# Fitting a nanobody to the strands and loops of a GFA family protein

This site on a GFA family protein from Pseudomonadota poses a mixed chemical problem. Its strands present glycine backbone and hydrophobic side chains alongside charged groups, while its loops add tyrosines and small polar residues. A binder has to cover the nonpolar surface without burying polar groups that have no partner.

The target sequence: MSIEVEGDPLGVGLCHCFACQRRTGSVFAALASFAAPYKVTGTATEYGRTGDQGAKFRFRFCPVCGTNLFHTEEGYEQSSVGVAVGAFADPSFPPPQDSVYECRRHRWVRLPPGVRTYERDPT

The starting nanobody: QLQLVESGGGLVQAGGSMRLSCAASGFTDNYEMGWHRQAPGKQRELVAKIARGYTYYDDSVKGRFTISRDNTKNTVYLQMNSLKVEDTAVYYCAAGLIGVALGDSYWGQGTQVTVSS

Co-folded model of the target and the binder:
């Protein structure tokens, strides 16, 4: 299962919420937003959840390797897609600009200078 | 001081034009901005979105609506041409962080657009 995206990411961010920690099995999710069109090939295991602000997300996992690969928001599939930064397996991938749910960040995790921080959702 | 305030709505005849404005004080270029609409009895739907280097339009408005952003005035616009009765709705300005990709976090109060036949 794979996803093909075009161009540079629109942006890169971190989410420390507990749902993202549990979903990734790590201490945060690192996500990159890409504009449509994108192309998905193969079969995915899906997990749906509703976010704190009511948005409905569908997350896709590769059933062969277990990679949490990408997600879409219900009703917004034609505009953009969120892709897990780790799925690129590329340490030169652009760094995050924003970090949300800082109230849930593990104390030993340090962010580089210049990342904008938000205690919860940026509201 | 992150606020979204819509203006420019009102009554217009089918085939006419209208420009909506969204005052978006405090929003930096790391936010994507968009217009959504909600017709009576229907779910809110995305109409158009603008981010750095990217625009999106719902198929129902392509070729008729144009979203634009003026960062010097901190304002997002929706130019609506060739209006149809089906475009009648409350229009909301919304914003979310581009990179987090976890939905819009800021919403305006809405401005009514009514298209008469």
């Amino acid at each position: 299962m794979s996803i093909e995206v075009e161009g540079d990411p629109l942006g890169v961010g971190l989410c420390h919420c507990f749902a993202c920690q549990r979903r990734t099995g790590s201490v945060f999710a690192a996500l990159a937003s890409f504009a449509a069109p994108y192309k998905v090939t193969g079969t995915a295991t899906e997990y749906g959840r509703t976010g704190d602000q009511g948005a409905k997300f569908r997350f896709r996992f590769c059933p062969v390797c277990g990679t949490n690969l990408f997600h879409t928001e219900e009703g917004y599939e034609q505009s953009s897609v969120g892709v897990a930064v780790g799925a690129f397996a590329d340490p030169s991938f652009p760094p995050p600009q924003d970090s949300v749910y800082e109230c849930r960040r593990h104390r030993w995790v340090r962010l580089p200078p210049g990342v904008r921080t938000y205690e919860r959702d940026p509201t | 001081q992150l606020q979204l305030v819509e203006s420019g709505g009102g009554l217009v005849q089918a085939g006419g034009s209208m420009r909506l404005s969204c005052a978006a004080s405090g929003f930096t270029d790391n936010y994507e901005m968009g217009w959504h609409r909600q017709a009576p009895g229907k779910q809110r739907e995305l109409v158009a979105k603008i981010a750095r280097g990217y625009t999106y339009y719902d198929d129902s408005v392509k070729g008729r609506f144009t979203i634009s952003r003026d960062n010097t005035k901190n304002t997002v616009y929706l130019q609506m041409n060739s209006l149809k009765v089906e475009d009648t709705a409350v229009y909301y300005c919304a914003a979310g962080l581009i990179g987090v990709a976890l939905g819009d976090s800021y919403w305006g109060q809405g401005t009514q657009v009514t298209v008469s036949s």

All structures and binding changes here are predictions, not measurements. Numbering runs sequentially along each chain rather than by an antibody scheme. Target residues are labelled as such, and all others belong to the binder. Each design is made from the working design, the best so far, and compared with it.

## V100->G and Y106->V

With V100->G and Y106->V, predicted binding goes down. In the starting CDR3, V100 rests against the target's own V100, while Y106 lies on target P122 and T123 and hydrogen bonds to their backbone.

The variant cannot be placed reliably, so its contacts are unknown. Both mutations remove side-chain surface, which plausibly costs packing, but their effects cannot be separated. The start remains the working design.

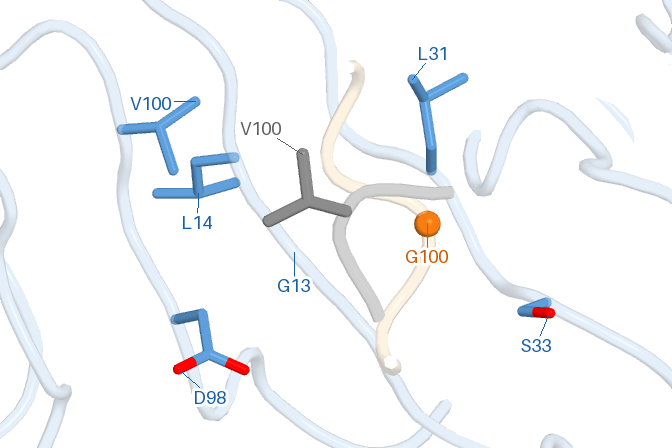
V100->G near target G13, L31, D98 and V100, with the old side chain gray, the new one orange and target residues blue. Each close-up shows one of several predicted models, with close polar atoms joined by dashes; the text goes by what most predictions agree on, which may be fewer bonds.

## M33->L, Y56->F and L102->R

Set against the working design, the variant with M33->L, Y56->F and L102->R is predicted to bind better. Position 33 in CDR1 has no lasting target contact before or after, and F56 in CDR2 covers target Q78 and S79 as the tyrosine does.

The main rearrangement is in CDR3. L102 sits against target C15, L31, F57 and H71, whereas R102 lies along target V100 and Y101 and forms salt bridges with target D52 and D121. These may outweigh repulsion from nearby target R49, though no single mutation can take the credit. All three are carried forward.

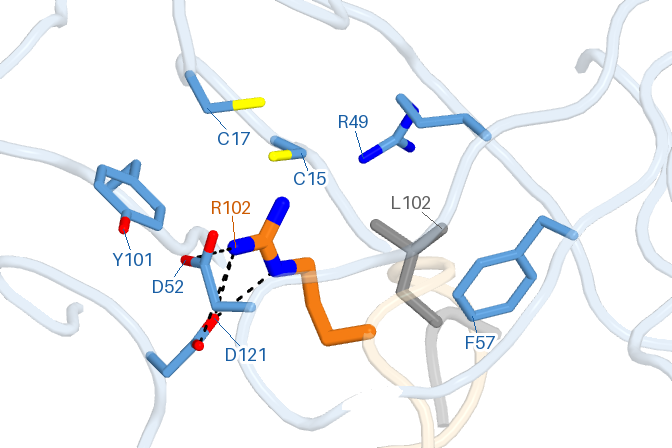
L102->R with target C15, R49, D52, F57, Y101 and D121.

## G103->D

G103->D is predicted to make the nanobody a poorer binder. The CDR3 glycine only grazes target A55, F57 and E73. Aspartate reaches target Q53 and hydrogen bonds to its backbone, but also brings a negative charge close to target D121.

That repulsion may cost more than the new bond returns, and N30 loses its packing against target R116 as well. Glycine stays.

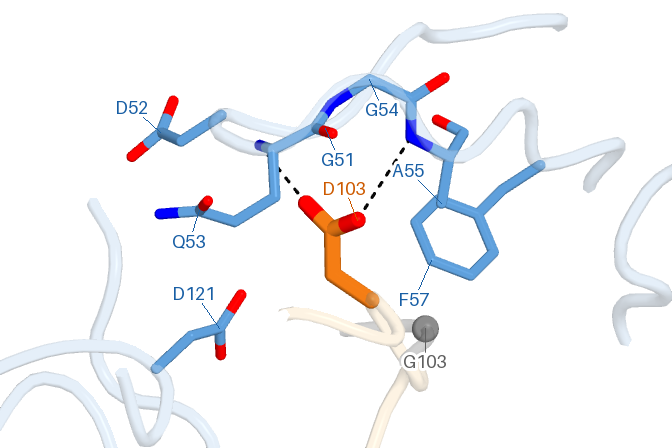
G103->D with target D52, Q53, A55, F57 and D121.

## Y54->D

Modelled affinity after Y54->D is sharply reduced. In the working design, this CDR2 tyrosine leans on target A35. The variant has no trustworthy pose, but a reasonable inference is that a short carboxylate, costly to strip of water, substitutes poorly for a ring on nonpolar surface. Y54 is kept.

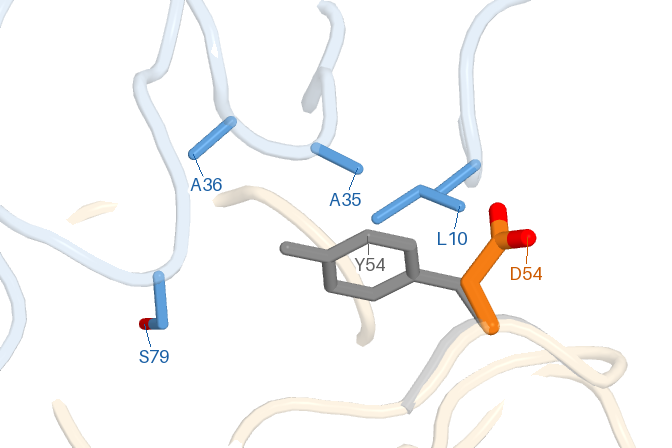
Y54->D, laid onto the working design's pose, with target L10, A35, A36 and S79.

## F56->Y

Given F56->Y, the variant is expected to roughly equal the working design in binding. Either ring lies against target Q78 and S79, so the hydroxyl seems to matter little. This also suggests that Y56->F contributes little to the earlier triple mutation. The working design keeps F56.

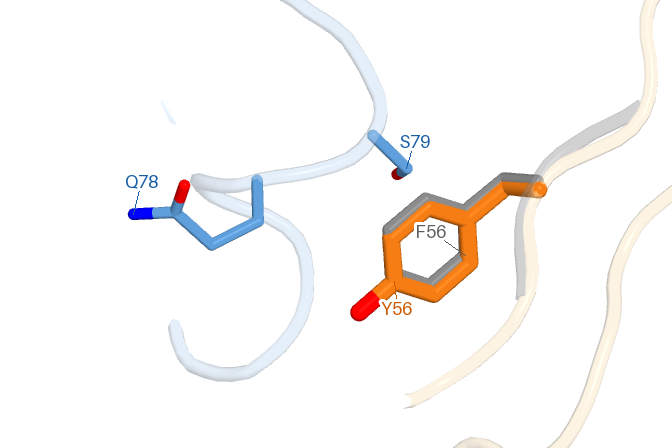
F56->Y beside target Q78 and S79.

## G99->Y

With G99->Y, computed binding drops. G99 in CDR3 makes a main-chain hydrogen bond with the backbone of target G13, on a strand. Tyrosine touches the same residue but loses the bond.

Glycine probably permits a close approach, or a backbone shape, that a large side chain disturbs. CDR1 contacts shift too, with T28 replacing N30 against target R116. The mutation is dropped.

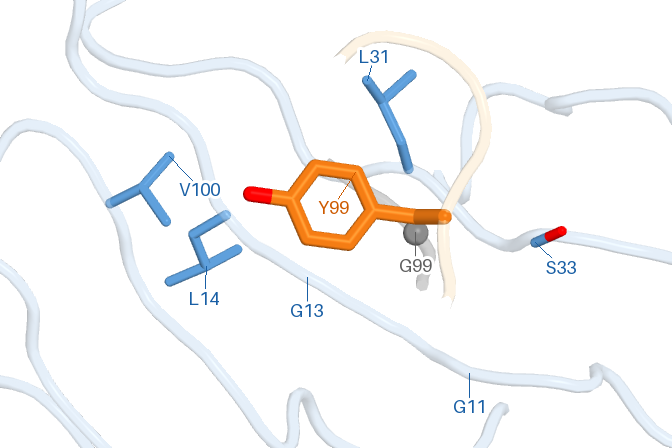
G99->Y with target G11, G13, L14, L31 and S33.

## A101->S and S105->N

The design carrying A101->S and S105->N is judged worse in predicted binding. In CDR3, position 101 stays against target H71 and gains a hydrogen bond to it. Position 105 stays against target P122 and gains one to target Q53.

The contacts alone do not explain the loss. Perhaps the new bonds fail to repay those that the polar groups give up with water. Neither mutation is kept.

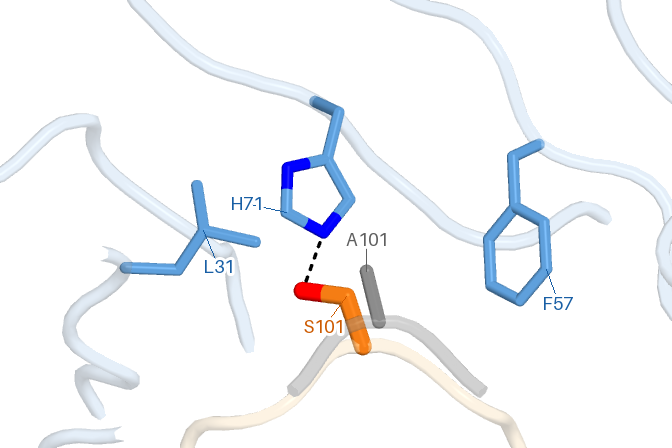
A101->S with target L31, F57 and H71.

## L97->Y and S105->V

Together, L97->Y and S105->V are predicted to leave a much poorer binder. In the working CDR3, L97 fits against target D98, Y118 and P122, and S105 also touches that proline.

No dependable pose emerges for the variant. Tyrosine may be too large for the leucine's space, but the branched valine could also be responsible. Both are discarded.

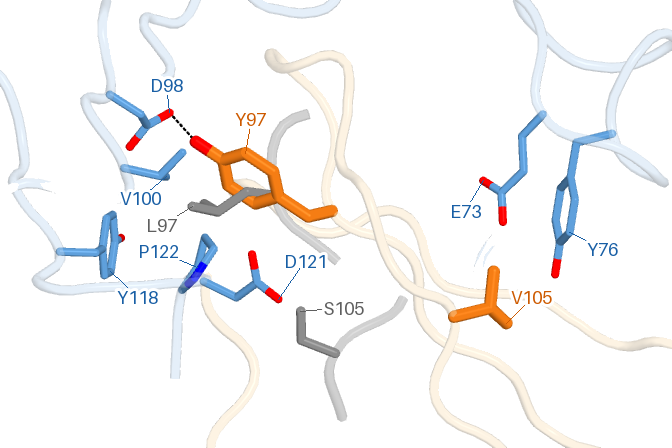
L97->Y and S105->V with target D98, Y118, D121 and P122.

## A101->G and R102->L

Predicted affinity after A101->G and R102->L is improved. A101 presses on target H71, whereas glycine only brushes target L31, F57 and H71. L102 gives up the arginine's salt bridges and its proximity to target R49, and lies against target V100, Y101 and D121.

This is a different patch from the one leucine occupies in the starting design. Glycine may let the loop settle differently, although neither mutation is isolated. Evidently the salt bridges are dispensable in this setting. Both mutations enter the working design.

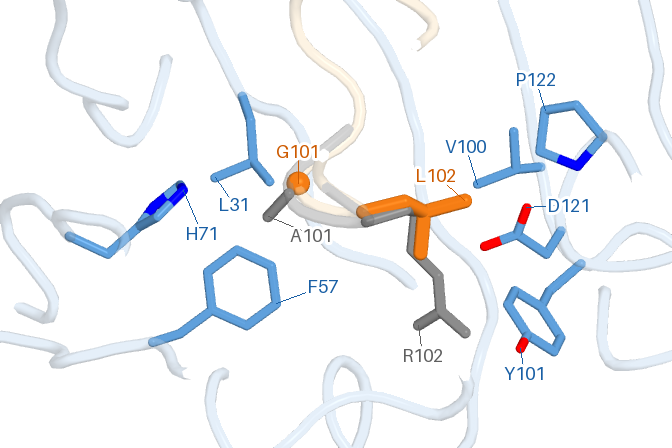
A101->G and R102->L with target L31, F57, H71, V100, Y101 and D121.

## D104->F

Given D104->F, the variant is expected to surpass the working design in binding. The CDR3 aspartate hydrogen bonds to target Y76, while phenylalanine packs against that loop tyrosine instead.

A ring probably suits this spot because it buries nonpolar surface without the cost of desolvating a charge. The gain comes despite lost hydrogen bonds from S105 to target D121 and from Y106 to the backbone of target P122. F104 is carried forward.

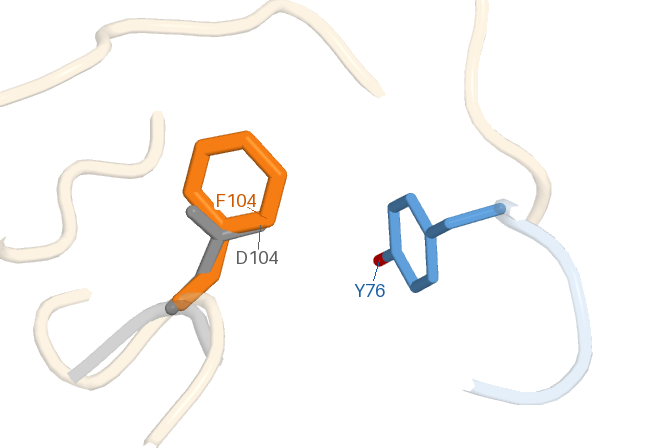
D104->F beside target Y76.

## R52->K and G99->N

With R52->K and G99->N, predicted binding falls. R52 in CDR2 hydrogen bonds to target Q97 and the backbone of target L10. Lysine keeps the charge but holds no steady contact, which suggests that the shape of the guanidinium matters.

N99 preserves the backbone bond to target G13, touches target G11 and V12, and adds hydrogen bonds to target Q97 and D98. Either these fail to make up for the arginine, or asparagine carries a cost of its own. Neither is retained.

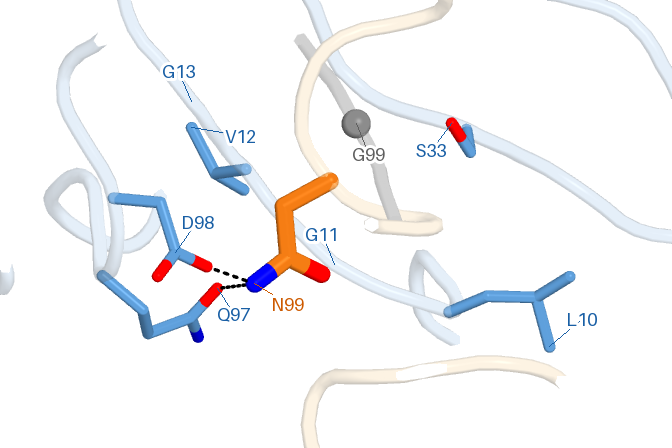
G99->N with target G11, V12, G13, Q97 and D98.

## K49->S, A51->V and F56->T

Compared with the working design, the variant with K49->S, A51->V and F56->T is judged far worse in modelled binding. K49 hydrogen bonds to target S79 and S80, while serine scarcely reaches the former. T56 still meets target S79 but loses the ring's contact with target Q78. V51 rests on target L10, which alanine hardly touches.

A looser CDR2 hold on target Q78 to S80 is a plausible cause, though the blame cannot be divided. The working design stands.

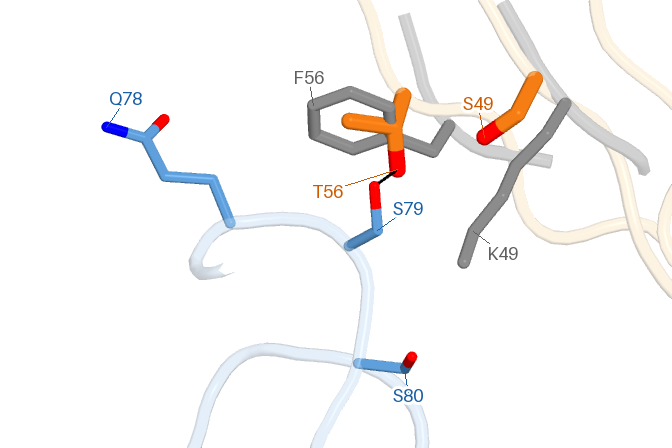
K49->S and F56->T with target Q78, S79 and S80.

## R52->Q, Y54->P and G99->E

R52->Q, Y54->P and G99->E are predicted to yield a far weaker binder. Q52 loses the arginine's hydrogen bonds to target L10 and Q97. Y54 now covers target L10 and A35, and proline keeps only the leucine contact.

E99 spreads over target G11, V12 and G13, but forfeits the backbone bond and puts its charge beside target D98. Any of these changes could hurt, and none is kept.

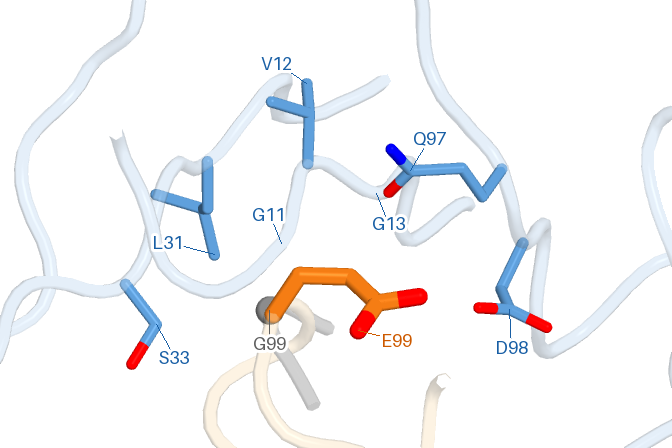
G99->E with target G11, V12, G13, Q97 and D98.

## G99->I and G101->L

Computed affinity after G99->I and G101->L is reduced. I99 contacts target G11, V12, G13, D98 and V100 but lacks the backbone bond to target G13. L101 presses on target F57, which glycine only skims.

The added hydrophobic contact does not pay, possibly because the bulk displaces the loop. Consistent with that, I98 loses target G11 and binder V100 loses target G13. Both glycines stay.

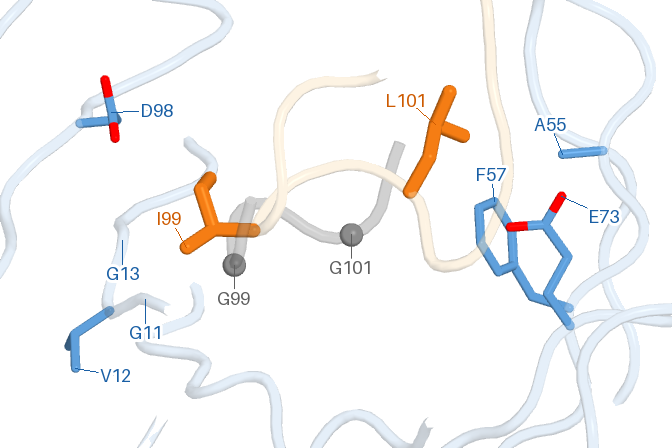
G99->I and G101->L with target G11, V12, G13, F57 and D98.

## V100->R

Given V100->R, the variant is expected to fall short of the working design in binding. The valine nestles against target G13, D98 and V100. Arginine trades that packing for a salt bridge with target D121, and L102 comes away from target V100 and Y101.

The ion pair seems too little compensation for the compact nonpolar fit. Valine is retained.

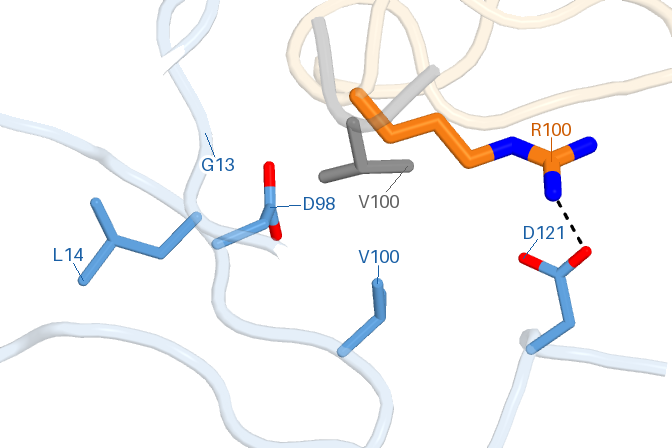
V100->R with target G13, D98, V100 and D121.

## N30->H, F56->T and G99->L

With N30->H, F56->T and G99->L, predicted binding falls steeply. In CDR1, H30 keeps the asparagine's contacts with target D98 and R116 but loses its hydrogen bond to target Y118. T56 again lets go of target Q78, and L99 exchanges the backbone bond to target G13 for contact with target D98.

Each CDR gives something up, so the loss cannot be assigned to one mutation. The variant is set aside.

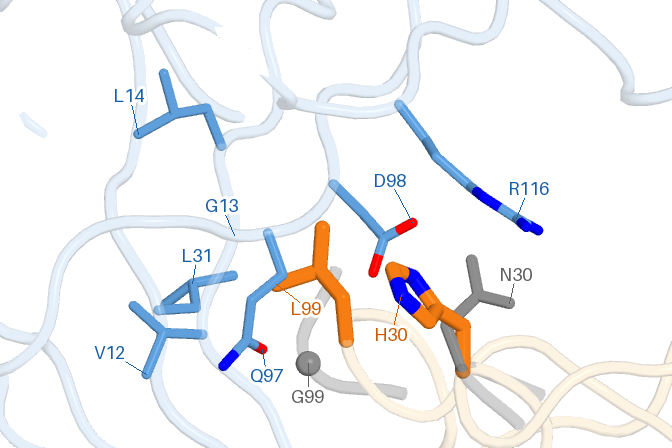
N30->H and G99->L with target V12, G13, Q97, D98 and R116.

## M33->L, Y56->F, A101->G and D104->F combined

The best design overall differs from the start by these mutations, with position 102 back at leucine. It is predicted to bind far better than the start, and its interface is modelled with confidence.

Its sequence: QLQLVESGGGLVQAGGSMRLSCAASGFTDNYELGWHRQAPGKQRELVAKIARGYTFYDDSVKGRFTISRDNTKNTVYLQMNSLKVEDTAVYYCAAGLIGVGLGFSYWGQGTQVTVSS

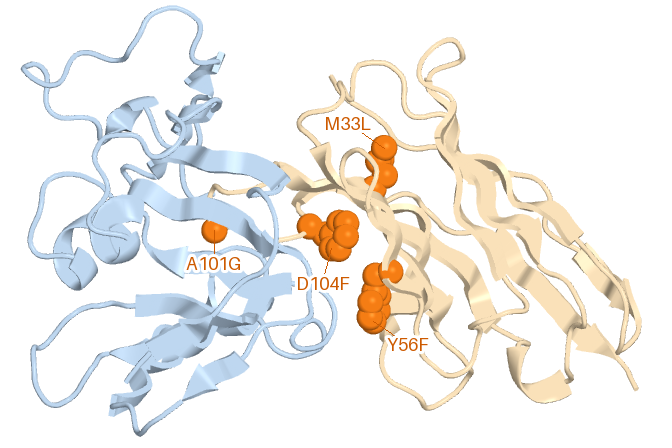
The whole final complex, with the target pale blue, the binder pale orange and side chains that differ from the start as orange spheres.

## What this target wants

The predictions favor a CDR3 built from glycines and nonpolar side chains. G99 bonds to the backbone of target G13, flanked by I98 on target L10 and G11 and by V100 on target G13, D98 and V100. L97 covers target Y118, and L102, accompanied by G101, covers target V100 and Y101. At 104, phenylalanine is preferred to aspartate, joining framework H36 and L46 around target Y76.

Outside CDR3, the favored design uses long hydrogen-bond donors: K49 for target S79 and S80, and R52 for target Q97 and the backbone of target L10. N30 bonds to target D98 and Y118. Rings complete the interface, with Y54 over target L10 and A35 and either phenylalanine or tyrosine at 56. Support for positions 30, 49, 52 and 97 comes only from combined mutations, and I98, H36 and L46 are never varied.

The predictions argue against aspartate at 54 or 103, arginine at 100, and replacing G99. Every design with a side chain at 99 ranks lower, although only tyrosine is tested alone. More generally, they discourage adding a hydrogen bond or salt bridge at the expense of a close existing fit.